# Side-chain replacements in an antibody Fv against a bacterial mRNA interferase

The target is a bacterial mRNA interferase, or possibly one domain of it: MTKKSFPKRYEIFYADLNPTIGSEIKKVRPVVIISQNEMNKYLKTVVVCPLTSKLHPMWKSRIQIECAKTQSEIAIDQIRTISKQRLKKKIDSLAPDISAQLRFIITEMYGE

The starting binder is an antibody Fv: VH: QVQLQQPGTELVKPGASVKLSCKASGYTFTFYNMHWVKQRPGQGLEWIGHILPFNGLTNYNEKFKRMATLTVDKSSSTAYMQLSSLTSEDSAVYYCARPDENLVHGGMYWGQGTSVTVSS VL: EIQMTQTTSSLSASLGDRVTISCRASQDISGYLNWYQQKPDGTVKLLIYYAKSLQSGVPSRFSGSGSGTDYSLTISNLEQEDIATYFCQQDNSIPLTFGGGTKLEIK

Computed backbone of the complex, before any changes:
């Protein structure tokens, strides 16, 4: 029985992404936690991908999903580290098949 | 190198169904959406929908929902589109396409297309 | 659904000419526009993505311009191999939509 709670990998939270600079995705919007749970438990930060309702299904860096009854996409090209203090309400978690696609695309963007 | 192989022609009678194939090679077939596009003679191009081979998840243009069915065979890296209850308006070239190699802001990489002729 | 319009359906030009093909969207598409070349044999190839970015392997005589609702493809120093039909396509929102095409012929 654990009394500590931390944001878990592949959970989706509303997050306040302001302030931002340039073309960074901004506003309060859903983000998916992509950092490993050891990081999420012990660090003050998490690594996330924001969700957006501006859909680009031809982009390899975007994954189409439905979140909170809204057609959305995970913007892997907008990976960022944020303070846990930016996280608000948890609203969902990724399905295993979507999380597998997300890991593949991250590897394509940052691997060889 | 990436290849999307489609048969060249299909001749079909009105009211019948046809299953078009698109065999993929040269990339990781399972994790990229496969798109399908229709081009009628002398007319523009219409996006039909896409399928993710990993889990079979589809998204259709509403115009085509009732006549097109997208499937895959992961073991042969082949995408399929079944068109049902064909009429002469369904005579067209049907392309499969995947996201091009650009990671962002990219377009489609296209197969060679299958010419479907529906005639009585 | 975003309507894409290429008002010129057919265009004739001479080798060495500079030609411009126009494409208009029914609403702002924020530069999310691609240009394709379809050869007479039906082969389709991406030329320009994100309105202005030249696809790898495409000759530099092809260029894209425009913003908002109005976009153009320019071919400078026209060559015989450029005989094709050219389509614009928006990827700002689904359903993805295409212009009607502009067929280019060499005199």
């Amino acid at each position: 029985m654990t009394k500590k709670s931390f944001p878990k990998r592949y959970e989706i939270f509303y997050a306040d992404l302001n302030p931002t600079i340039g073309s960074e995705i901004k506003k309060v919007r859903p983000v998916v936690i992509i950092s490993q749970n050891e990081m999420n438990k012990y660090l003050k930060t998490v690594v996330v991908c924001p969700l957006t309702s501006k859909l680009h299904p031809m982009w390899k860096s975007r994954i189409q999903i439905e979140c909170a009854k809204t057609q959305s996409e995970i913007a892997i090209d907008q990976i960022r580290t944020i303070s846990k203090q930016r996280l608000k309400k948890k609203i969902d978690s990724l399905a295993p098949d979507i999380s597998a696609q997300l890991r593949f695309i991250i590897t394509e963007m940052y691997g060889e | 190198q990436v290849q999307l192989q489609q048969p060249g022609t299909e001749l079909v009678k009105p009211g019948a169904s046809v299953k078009l194939s698109c065999k993929a090679s040269g990339y990781t077939f399972t994790f990229y959406n496969m798109h399908w596009v229709k081009q009628r003679p002398g007319q523009g191009l219409e996006w039909i929908g896409h399928i993710l081979p990993f889990n079979g998840l589809t998204n259709y243009n509403e115009k085509f929902k009732r006549m097109a069915t997208l499937t895959v065979d992961k073991s042969s890296s082949t995408a399929y589109m079944q068109l049902s209850s064909l009429t002469s308006e369904d005579s067209a070239v049907y392309y499969c396409a995947r996201p091009d190699e650009n990671l962002v802001h990219g377009g489609m990489y296209w197969g060679q297309g299958t010419s479907v002729t529906v005639s009585s | 659904e975003i309507q894409m319009t290429q008002t010129t359906s057919s265009l004739s030009a001479s080798l060495g000419d500079r030609v411009t093909i126009s494409c208009r969207a029914s609403q702002d598409i924020s530069g999310y526009l691609n240009w394709y070349q379809q050869k007479p044999d039906g082969t389709v190839k991406l030329l320009i993505y994100y309105a202005k970015s030249l696809q790898s392997g495409v000759p530099s005589r092809f260029s894209g311009s425009g913003s908002g609702t109005d976009y153009s493809l320019t071919i400078s120093n026209l060559e015989q191999e450029d005989i094709a039909t050219y389509f614009c396509q928006q990827d700002n929102s689904i359903p993805l939509t295409f212009g009607g095409g502009t067929k280019l012929e060499i005199k």

## The site

The Fv faces a target loop running from Lys54 to Ser61, which combines exposed hydrophobic side chains (Leu55, Pro57, Met58, Trp59) with lysines and a histidine. The site also takes in Asp77, strand residues Ile63 to Glu66 and Gln71, and a helical surface that includes Asp97, Ile98, Gln101, Phe104, Glu108 and Met109.

Binder residues always carry the label VH or VL, and unlabelled residues belong to the target. Numbering is sequential along each chain and follows no antibody scheme. Each trial is compared with the working design, the best design up to that point. All structures and effects here come from computational prediction, and real binding may differ.

## Trial 1: VH Leu103→Glu

VH Leu103, in CDR-H3, forms backbone hydrogen bonds with target Lys60 and Ser61 and rests against Met109. With glutamate here the design ranks lower, so leucine stays.

The variant has no reliably predicted binding mode, leaving its contacts unknown. Glutamate offers the same backbone groups as leucine, which points to the side chain: a carboxylate is probably a poor neighbour for Met109 and may be repelled by Glu108.

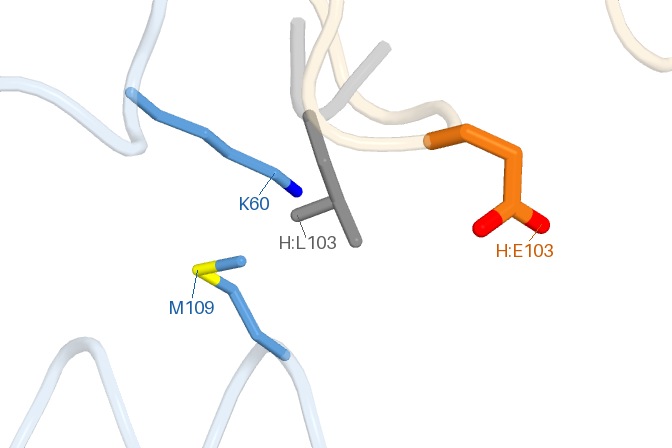
VH Leu103→Glu beside Lys60 and Met109, with the old side chain in gray, the new one in orange and target residues in blue. Each close-up shows one of several predicted models, with close polar atoms joined by dashes; the text goes by what most predictions agree on, which may be fewer bonds.

## Trial 2: VH Phe31→Lys

In CDR-H1, VH Phe31 lies against Ala100, Gln101 and Phe104 on the target's helical surface. The lysine variant is predicted to bind more tightly and becomes the working design.

Lysine keeps only the Phe104 contact, but the surrounding interface shifts. VH Tyr32 gains a hydrogen bond to Lys60, VH Asn33 gains one to the backbone of Pro57, and VH His50 meets Gln64. Meanwhile VH Thr28 and VH Tyr32 leave Phe104, and VH Leu52 leaves Gln101. A flexible chain in place of a rigid ring may let the Fv settle more favorably against the target loop.

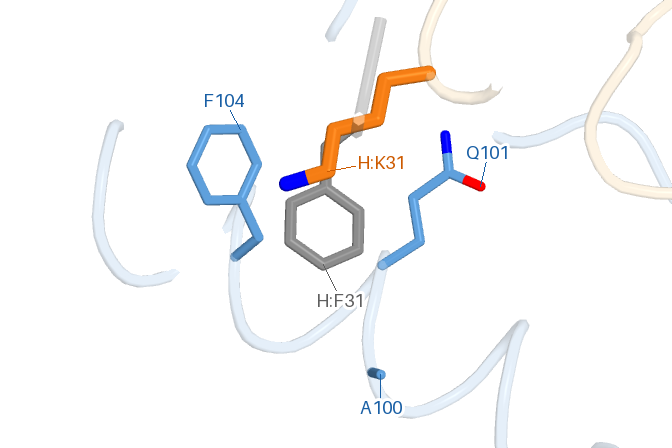
VH Phe31→Lys with target Ala100, Gln101 and Phe104.

## Trial 3: VH His105→Asp

VH His105, in CDR-H3, leans on the indole of Trp59. Aspartate is expected to hurt badly and is not kept.

The prediction cannot place this variant on the target with confidence. Histidine presents a flat ring that suits an aromatic neighbour, whereas aspartate is short and strongly hydrated. Losing the ring while bringing a charge up to Trp59 is the likely cost.

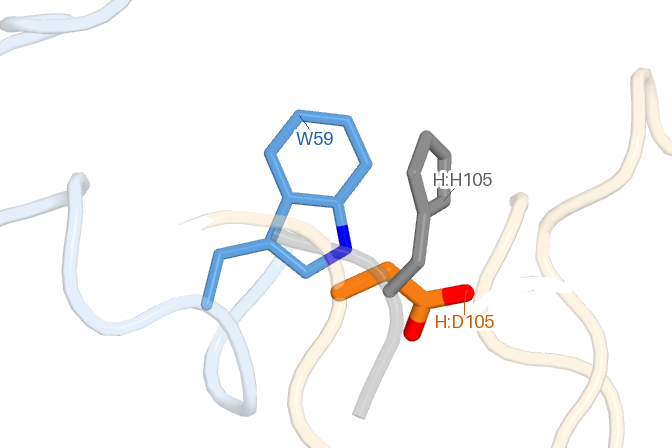
VH His105→Asp next to target Trp59.

## Trial 4: VH Leu57→Tyr

From CDR-H2, VH Leu57 contacts the strand residues Gln64, Ile65 and Gln71. Tyrosine ranks about the same, and the working design retains leucine.

The larger side chain preserves those contacts and also reaches Glu66. There seems to be room for a ring here, but covering more of this largely polar surface brings no evident reward.

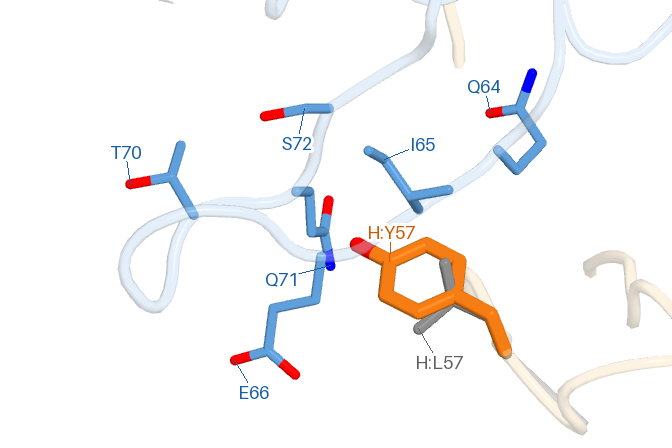
VH Leu57→Tyr among target residues including Gln64, Ile65, Glu66 and Gln71.

## Trial 5: VL Ser93→Glu

VL Ser93, in CDR-L3, only grazes Leu55. Glutamate makes no appreciable difference to the ranking, so serine remains.

The new side chain is just as loosely associated with Leu55. Its charge can probably stay in water, where it neither pays for burial nor adds an interaction.

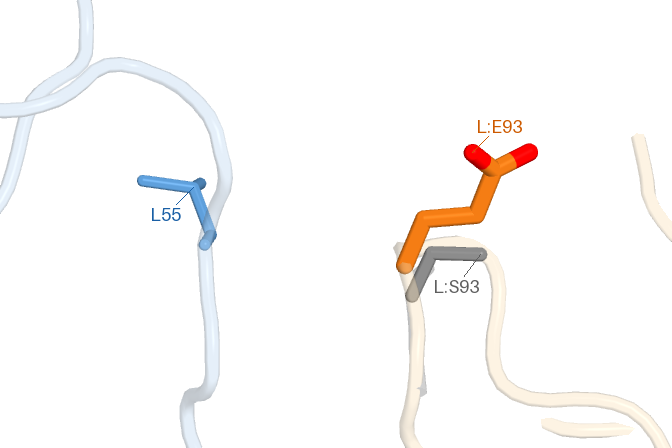
VL Ser93→Glu near target Leu55.

## Trial 6: VH Val104→Ile

VH Val104 sits against Trp59, between VH Leu103 and VH His105 in CDR-H3. Isoleucine is predicted to bind more weakly, and valine is retained.

The longer side chain still contacts Trp59 and now reaches Asp77. The added carbon may crowd the space or shield that carboxylate from water. Even a conservative replacement that adds contact can be unfavorable.

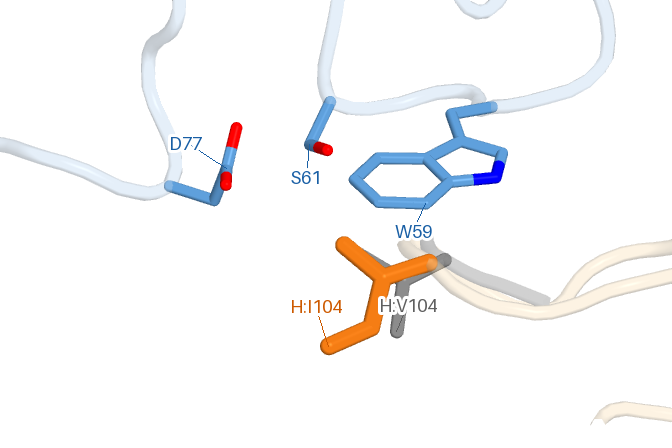
VH Val104→Ile with target Trp59, Ser61 and Asp77.

## Trial 7: VH Val104→Asp

The same valine against Trp59 now gives way to aspartate. This variant ranks far lower and is set aside.

No dependable complex emerges to inspect. Aspartate is close to valine in size, but it would put a negative charge beside the indole and near Asp77. Together, the two replacements suggest that this position needs a side chain that is both small and nonpolar.

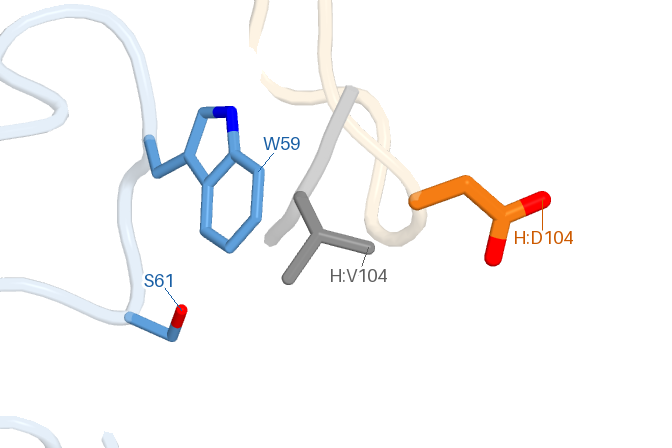
VH Val104→Asp, overlaid on the working design's pose, with target Trp59 and Ser61.

## Trial 8: VH Asn59→Asp

VH Asn59, in CDR-H2, makes only glancing contact with Leu55 and Gln71. Predicted binding is much weaker with aspartate, so asparagine stays.

The variant's placement on the target is uncertain, and such slight original contacts do not explain so large an effect. The replacement preserves shape while removing a hydrogen-bond donor and adding a charge, and either could matter.

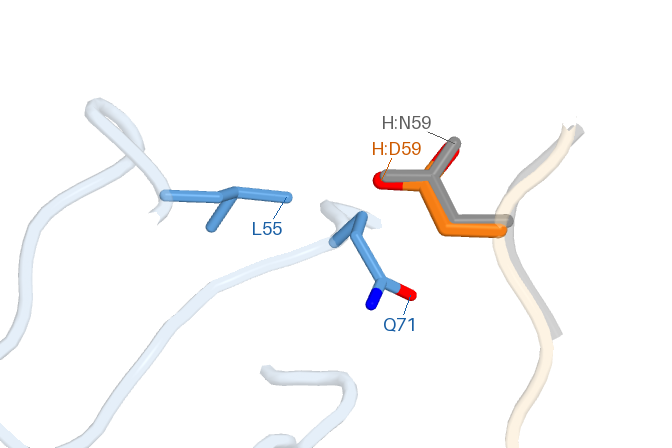
VH Asn59→Asp, superimposed on the working design's pose, with target Leu55 and Gln71.

## Trial 9: VH Phe54→Val

The ring of VH Phe54, in CDR-H2, rests on Asp97 and Ile98 of the helical surface. With valine the design ranks far higher, and the replacement joins VH Lys31 in the working design.

In this comparison valine contacts only Asp97, so added contact does not account for the gain. One possibility is that the bulky ring fits awkwardly against the helix, and a compact side chain lets CDR-H2 sit more comfortably.

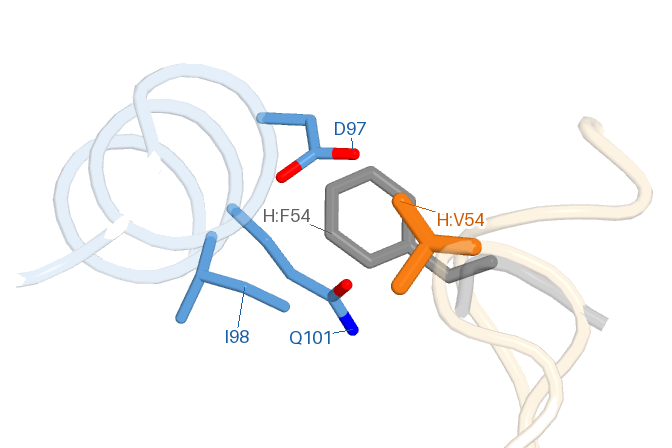
VH Phe54→Val facing target Asp97, Ile98 and Gln101.

## Trial 10: VH Thr58→Ala

VH Thr58, also in CDR-H2, just brushes Gln71. Alanine is expected neither to help nor to hurt, and threonine is kept.

The faint contact with Gln71 persists. Threonine's hydroxyl and methyl groups apparently contribute little to this interface.

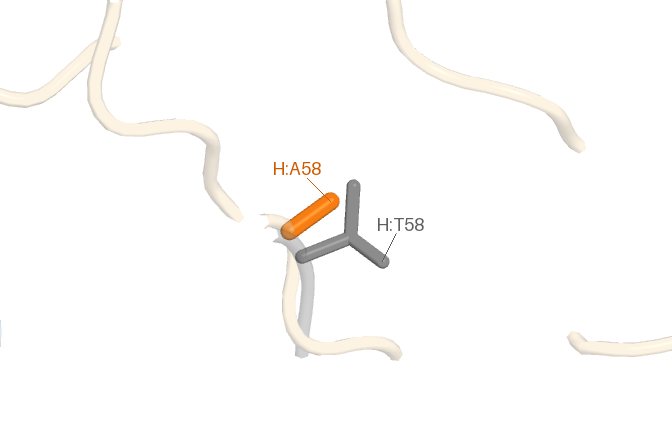
VH Thr58→Ala, with no target residue close enough to be drawn.

## Trial 11: VL Asp91→Glu

VL Asp91, in CDR-L3, hydrogen-bonds through its backbone to His56 and lies against Met58. The ranking is essentially unchanged with glutamate, which is not carried forward.

Both contacts survive, and glutamate adds a hydrogen bond to Trp59. Aspartate makes that bond too in the starting complex, so it may be within reach of either acid and give the longer one no real advantage.

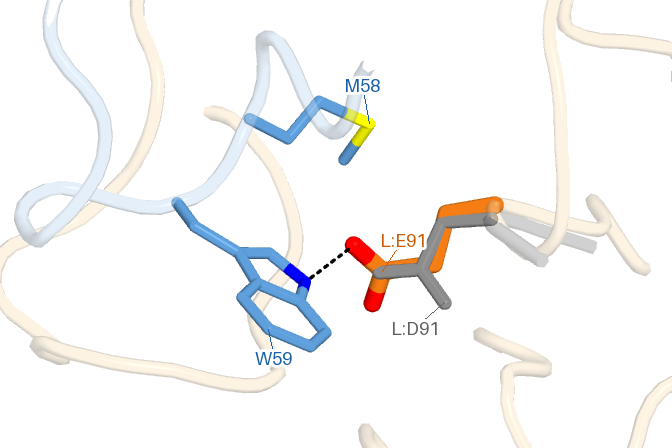
VL Asp91→Glu beside target Met58 and Trp59.

## Trial 12: VH Val54→Arg

VH Val54 contacts Asp97, and arginine would place a positive charge near that acid. The replacement is expected to hurt, so the working design keeps valine.

Arginine touches Asp97 without forming a salt bridge, and it contacts and hydrogen-bonds to Gln101. Elsewhere, the backbone of VH Thr58 gains a hydrogen bond to Gln71, but VH Leu57 loses Gln71 and VH Asn102 loses its backbone bond with Lys60. Both phenylalanine and arginine rank below valine, which suggests that bulk here disturbs how the Fv sits.

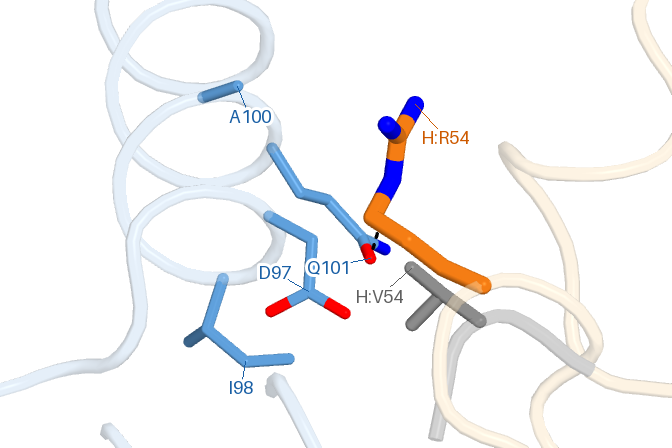
VH Val54→Arg with target Asp97, Ile98, Ala100 and Gln101.

## Trial 13: VH Leu52→Phe

VH Leu52, in CDR-H2, contacts Gln64. Phenylalanine is predicted to tighten binding, and it enters the working design alongside VH Lys31 and VH Val54.

The ring keeps Gln64 and extends to Ile63 and Gln101, bridging strand and helix. It probably fills space that leucine leaves open, with Ile63 as a hydrophobic partner. Whether bulk helps thus depends on the exact spot, since nearby VH position 54 fares better with less.

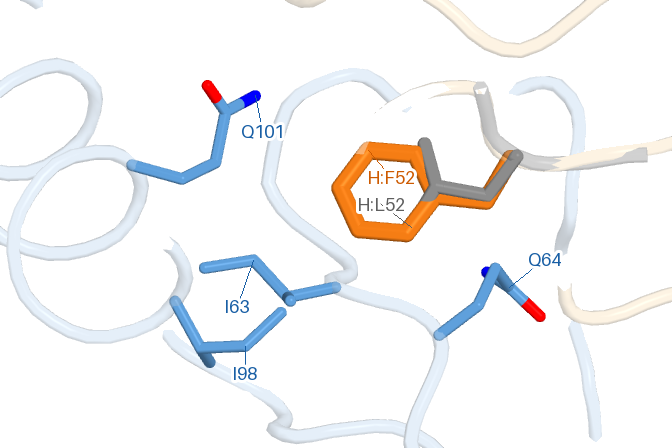
VH Leu52→Phe among target Ile63, Gln64, Ile98 and Gln101.

## Trial 14: VL Asn92→Asp

In the working design, VL Asn92 of CDR-L3 lies at the fringe of Lys54 and His56. Aspartate ranks level with it and is not adopted.

The contacts remain marginal, and no salt bridge forms with Lys54. VH Asn102 loses its backbone bond with Lys60, without an evident net cost. Merely being near a lysine does not seem enough to make an acid useful.

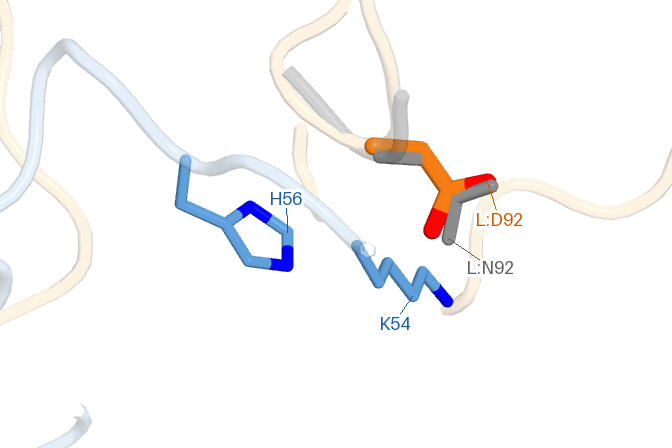
VL Asn92→Asp near target Lys54 and His56.

## Trial 15: VL Asn34→Glu

VL Asn34, at the end of CDR-L1, has a slight contact with Met58. Glutamate lowers the ranking, so asparagine remains.

The new residue is no more engaged with Met58, and the changes appear elsewhere. VH Glu101 gains a salt bridge with Lys60, but VH Asn102 loses its backbone bond to that residue, VH His105 comes off Trp59, and VL Tyr32 comes off His56. A longer, charged side chain near the junction of VH and VL may unsettle the loops that hold the target.

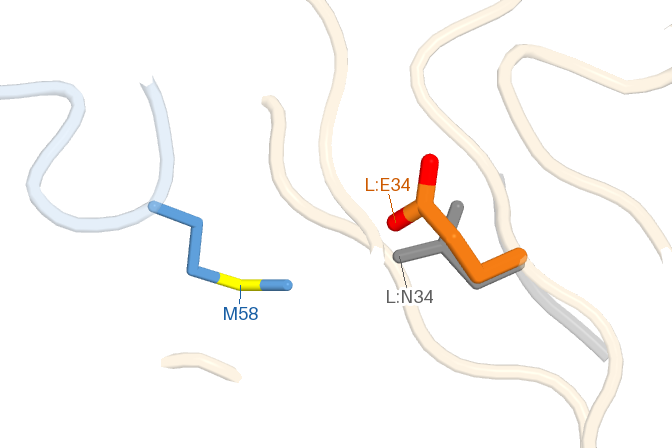
VL Asn34→Glu near target Met58.

## Trial 16: VL Ser30→Asp

VL Ser30, in CDR-L1, has no persistent contact with the target. Predicted binding is about equal with aspartate, and serine stays.

Aspartate finds no lasting partner either. The position probably faces solvent, where an extra charge is easily accommodated.

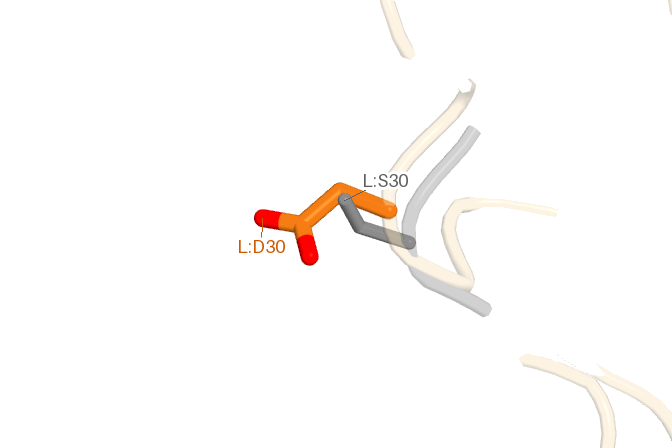
VL Ser30→Asp, with no target residue near enough to show.

## Trial 17: VL Ile94→Leu

VL Ile94, in CDR-L3, covers Leu55 and Pro57. Its isomer leucine earns a similar ranking, leaving the working design as it is.

Leucine covers the same residues, although VH Asn59 loses contact with Gln71. This hydrophobic patch appears indifferent to where the side chain branches.

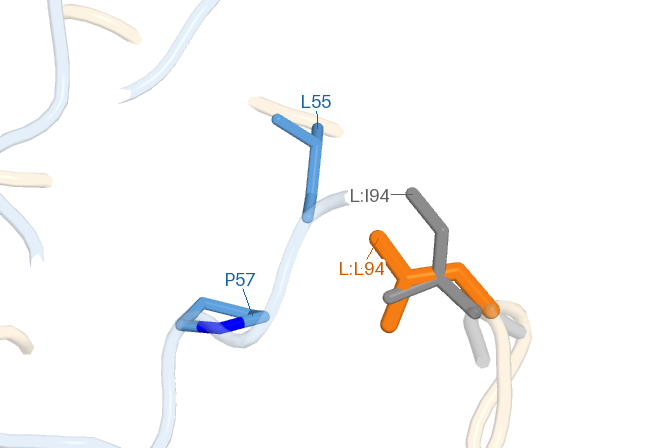
VL Ile94→Leu against target Leu55 and Pro57.

## Trial 18: VH Asn102→Asp

VH Asn102, in CDR-H3, shares a backbone-to-backbone hydrogen bond with Lys60. The aspartate variant is predicted to bind far more weakly and is not kept.

Aspartate only skims Lys60, and VL Tyr32 loses contact with His56. The missing hydrogen bond is unlikely to be the whole reason, because it also disappears in trial 14 without a penalty. A new charge next to VH Glu101 may alter the shape of CDR-H3.

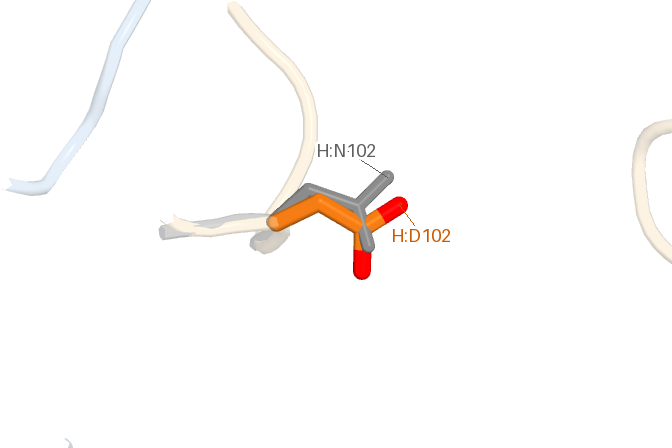
VH Asn102→Asp, with no target residue within drawing distance.

## The resulting design

The best design carries VH Phe31→Lys/Leu52→Phe/Phe54→Val, with VL unchanged. It ranks far higher than the starting Fv, and its interface is predicted with confidence.

Its sequence is: VH: QVQLQQPGTELVKPGASVKLSCKASGYTFTKYNMHWVKQRPGQGLEWIGHIFPVNGLTNYNEKFKRMATLTVDKSSSTAYMQLSSLTSEDSAVYYCARPDENLVHGGMYWGQGTSVTVSS VL: EIQMTQTTSSLSASLGDRVTISCRASQDISGYLNWYQQKPDGTVKLLIYYAKSLQSGVPSRFSGSGSGTDYSLTISNLEQEDIATYFCQQDNSIPLTFGGGTKLEIK

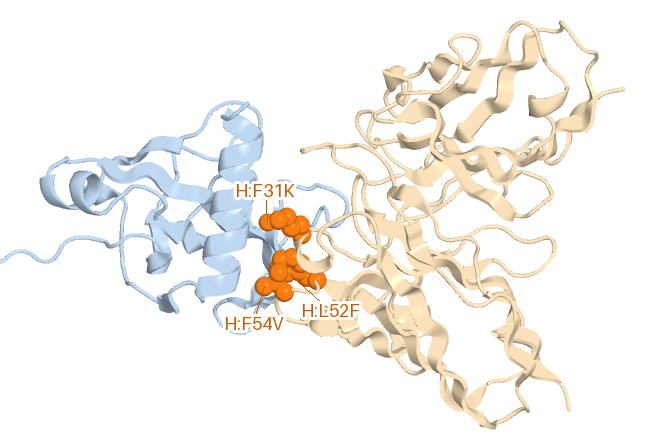
The whole final complex, with the target in pale blue, the binder in pale orange and the side chains that differ from the start as orange spheres.

## What this target wants from a binder

The predictions favor a close, largely uncharged fit between CDR-H3 and the target loop. VH Asn102 and VH Leu103 pair with the backbone around Lys60 and Ser61, and the leucine also covers Met109. Trp59 is best met by a small nonpolar side chain at VH 104 and by the histidine ring at VH 105. Around this core, VH Asn33 and VH His35 hydrogen-bond to the backbone of Pro57, while VH Pro99, VH Met108 and VL Leu96 surround Met58. VL Tyr32 and VL Asp91 engage His56 and Trp59, and either isoleucine or leucine at VL 94 covers Leu55 and Pro57.

Toward the helix and strand, the predictions favor flexible lysine over phenylalanine at VH 31, an aromatic ring at VH 52, and compact valine at VH 54, which touches both Asp97 and Ile98 in the final complex.

They argue against bulk at VH 54, extra length at VH 104, and acidic side chains at VH 102 to 105, VH 59 and VL 34. Acids at the peripheral positions VL 30, 92 and 93 are tolerated but bring no predicted gain, despite the lysines in the target loop.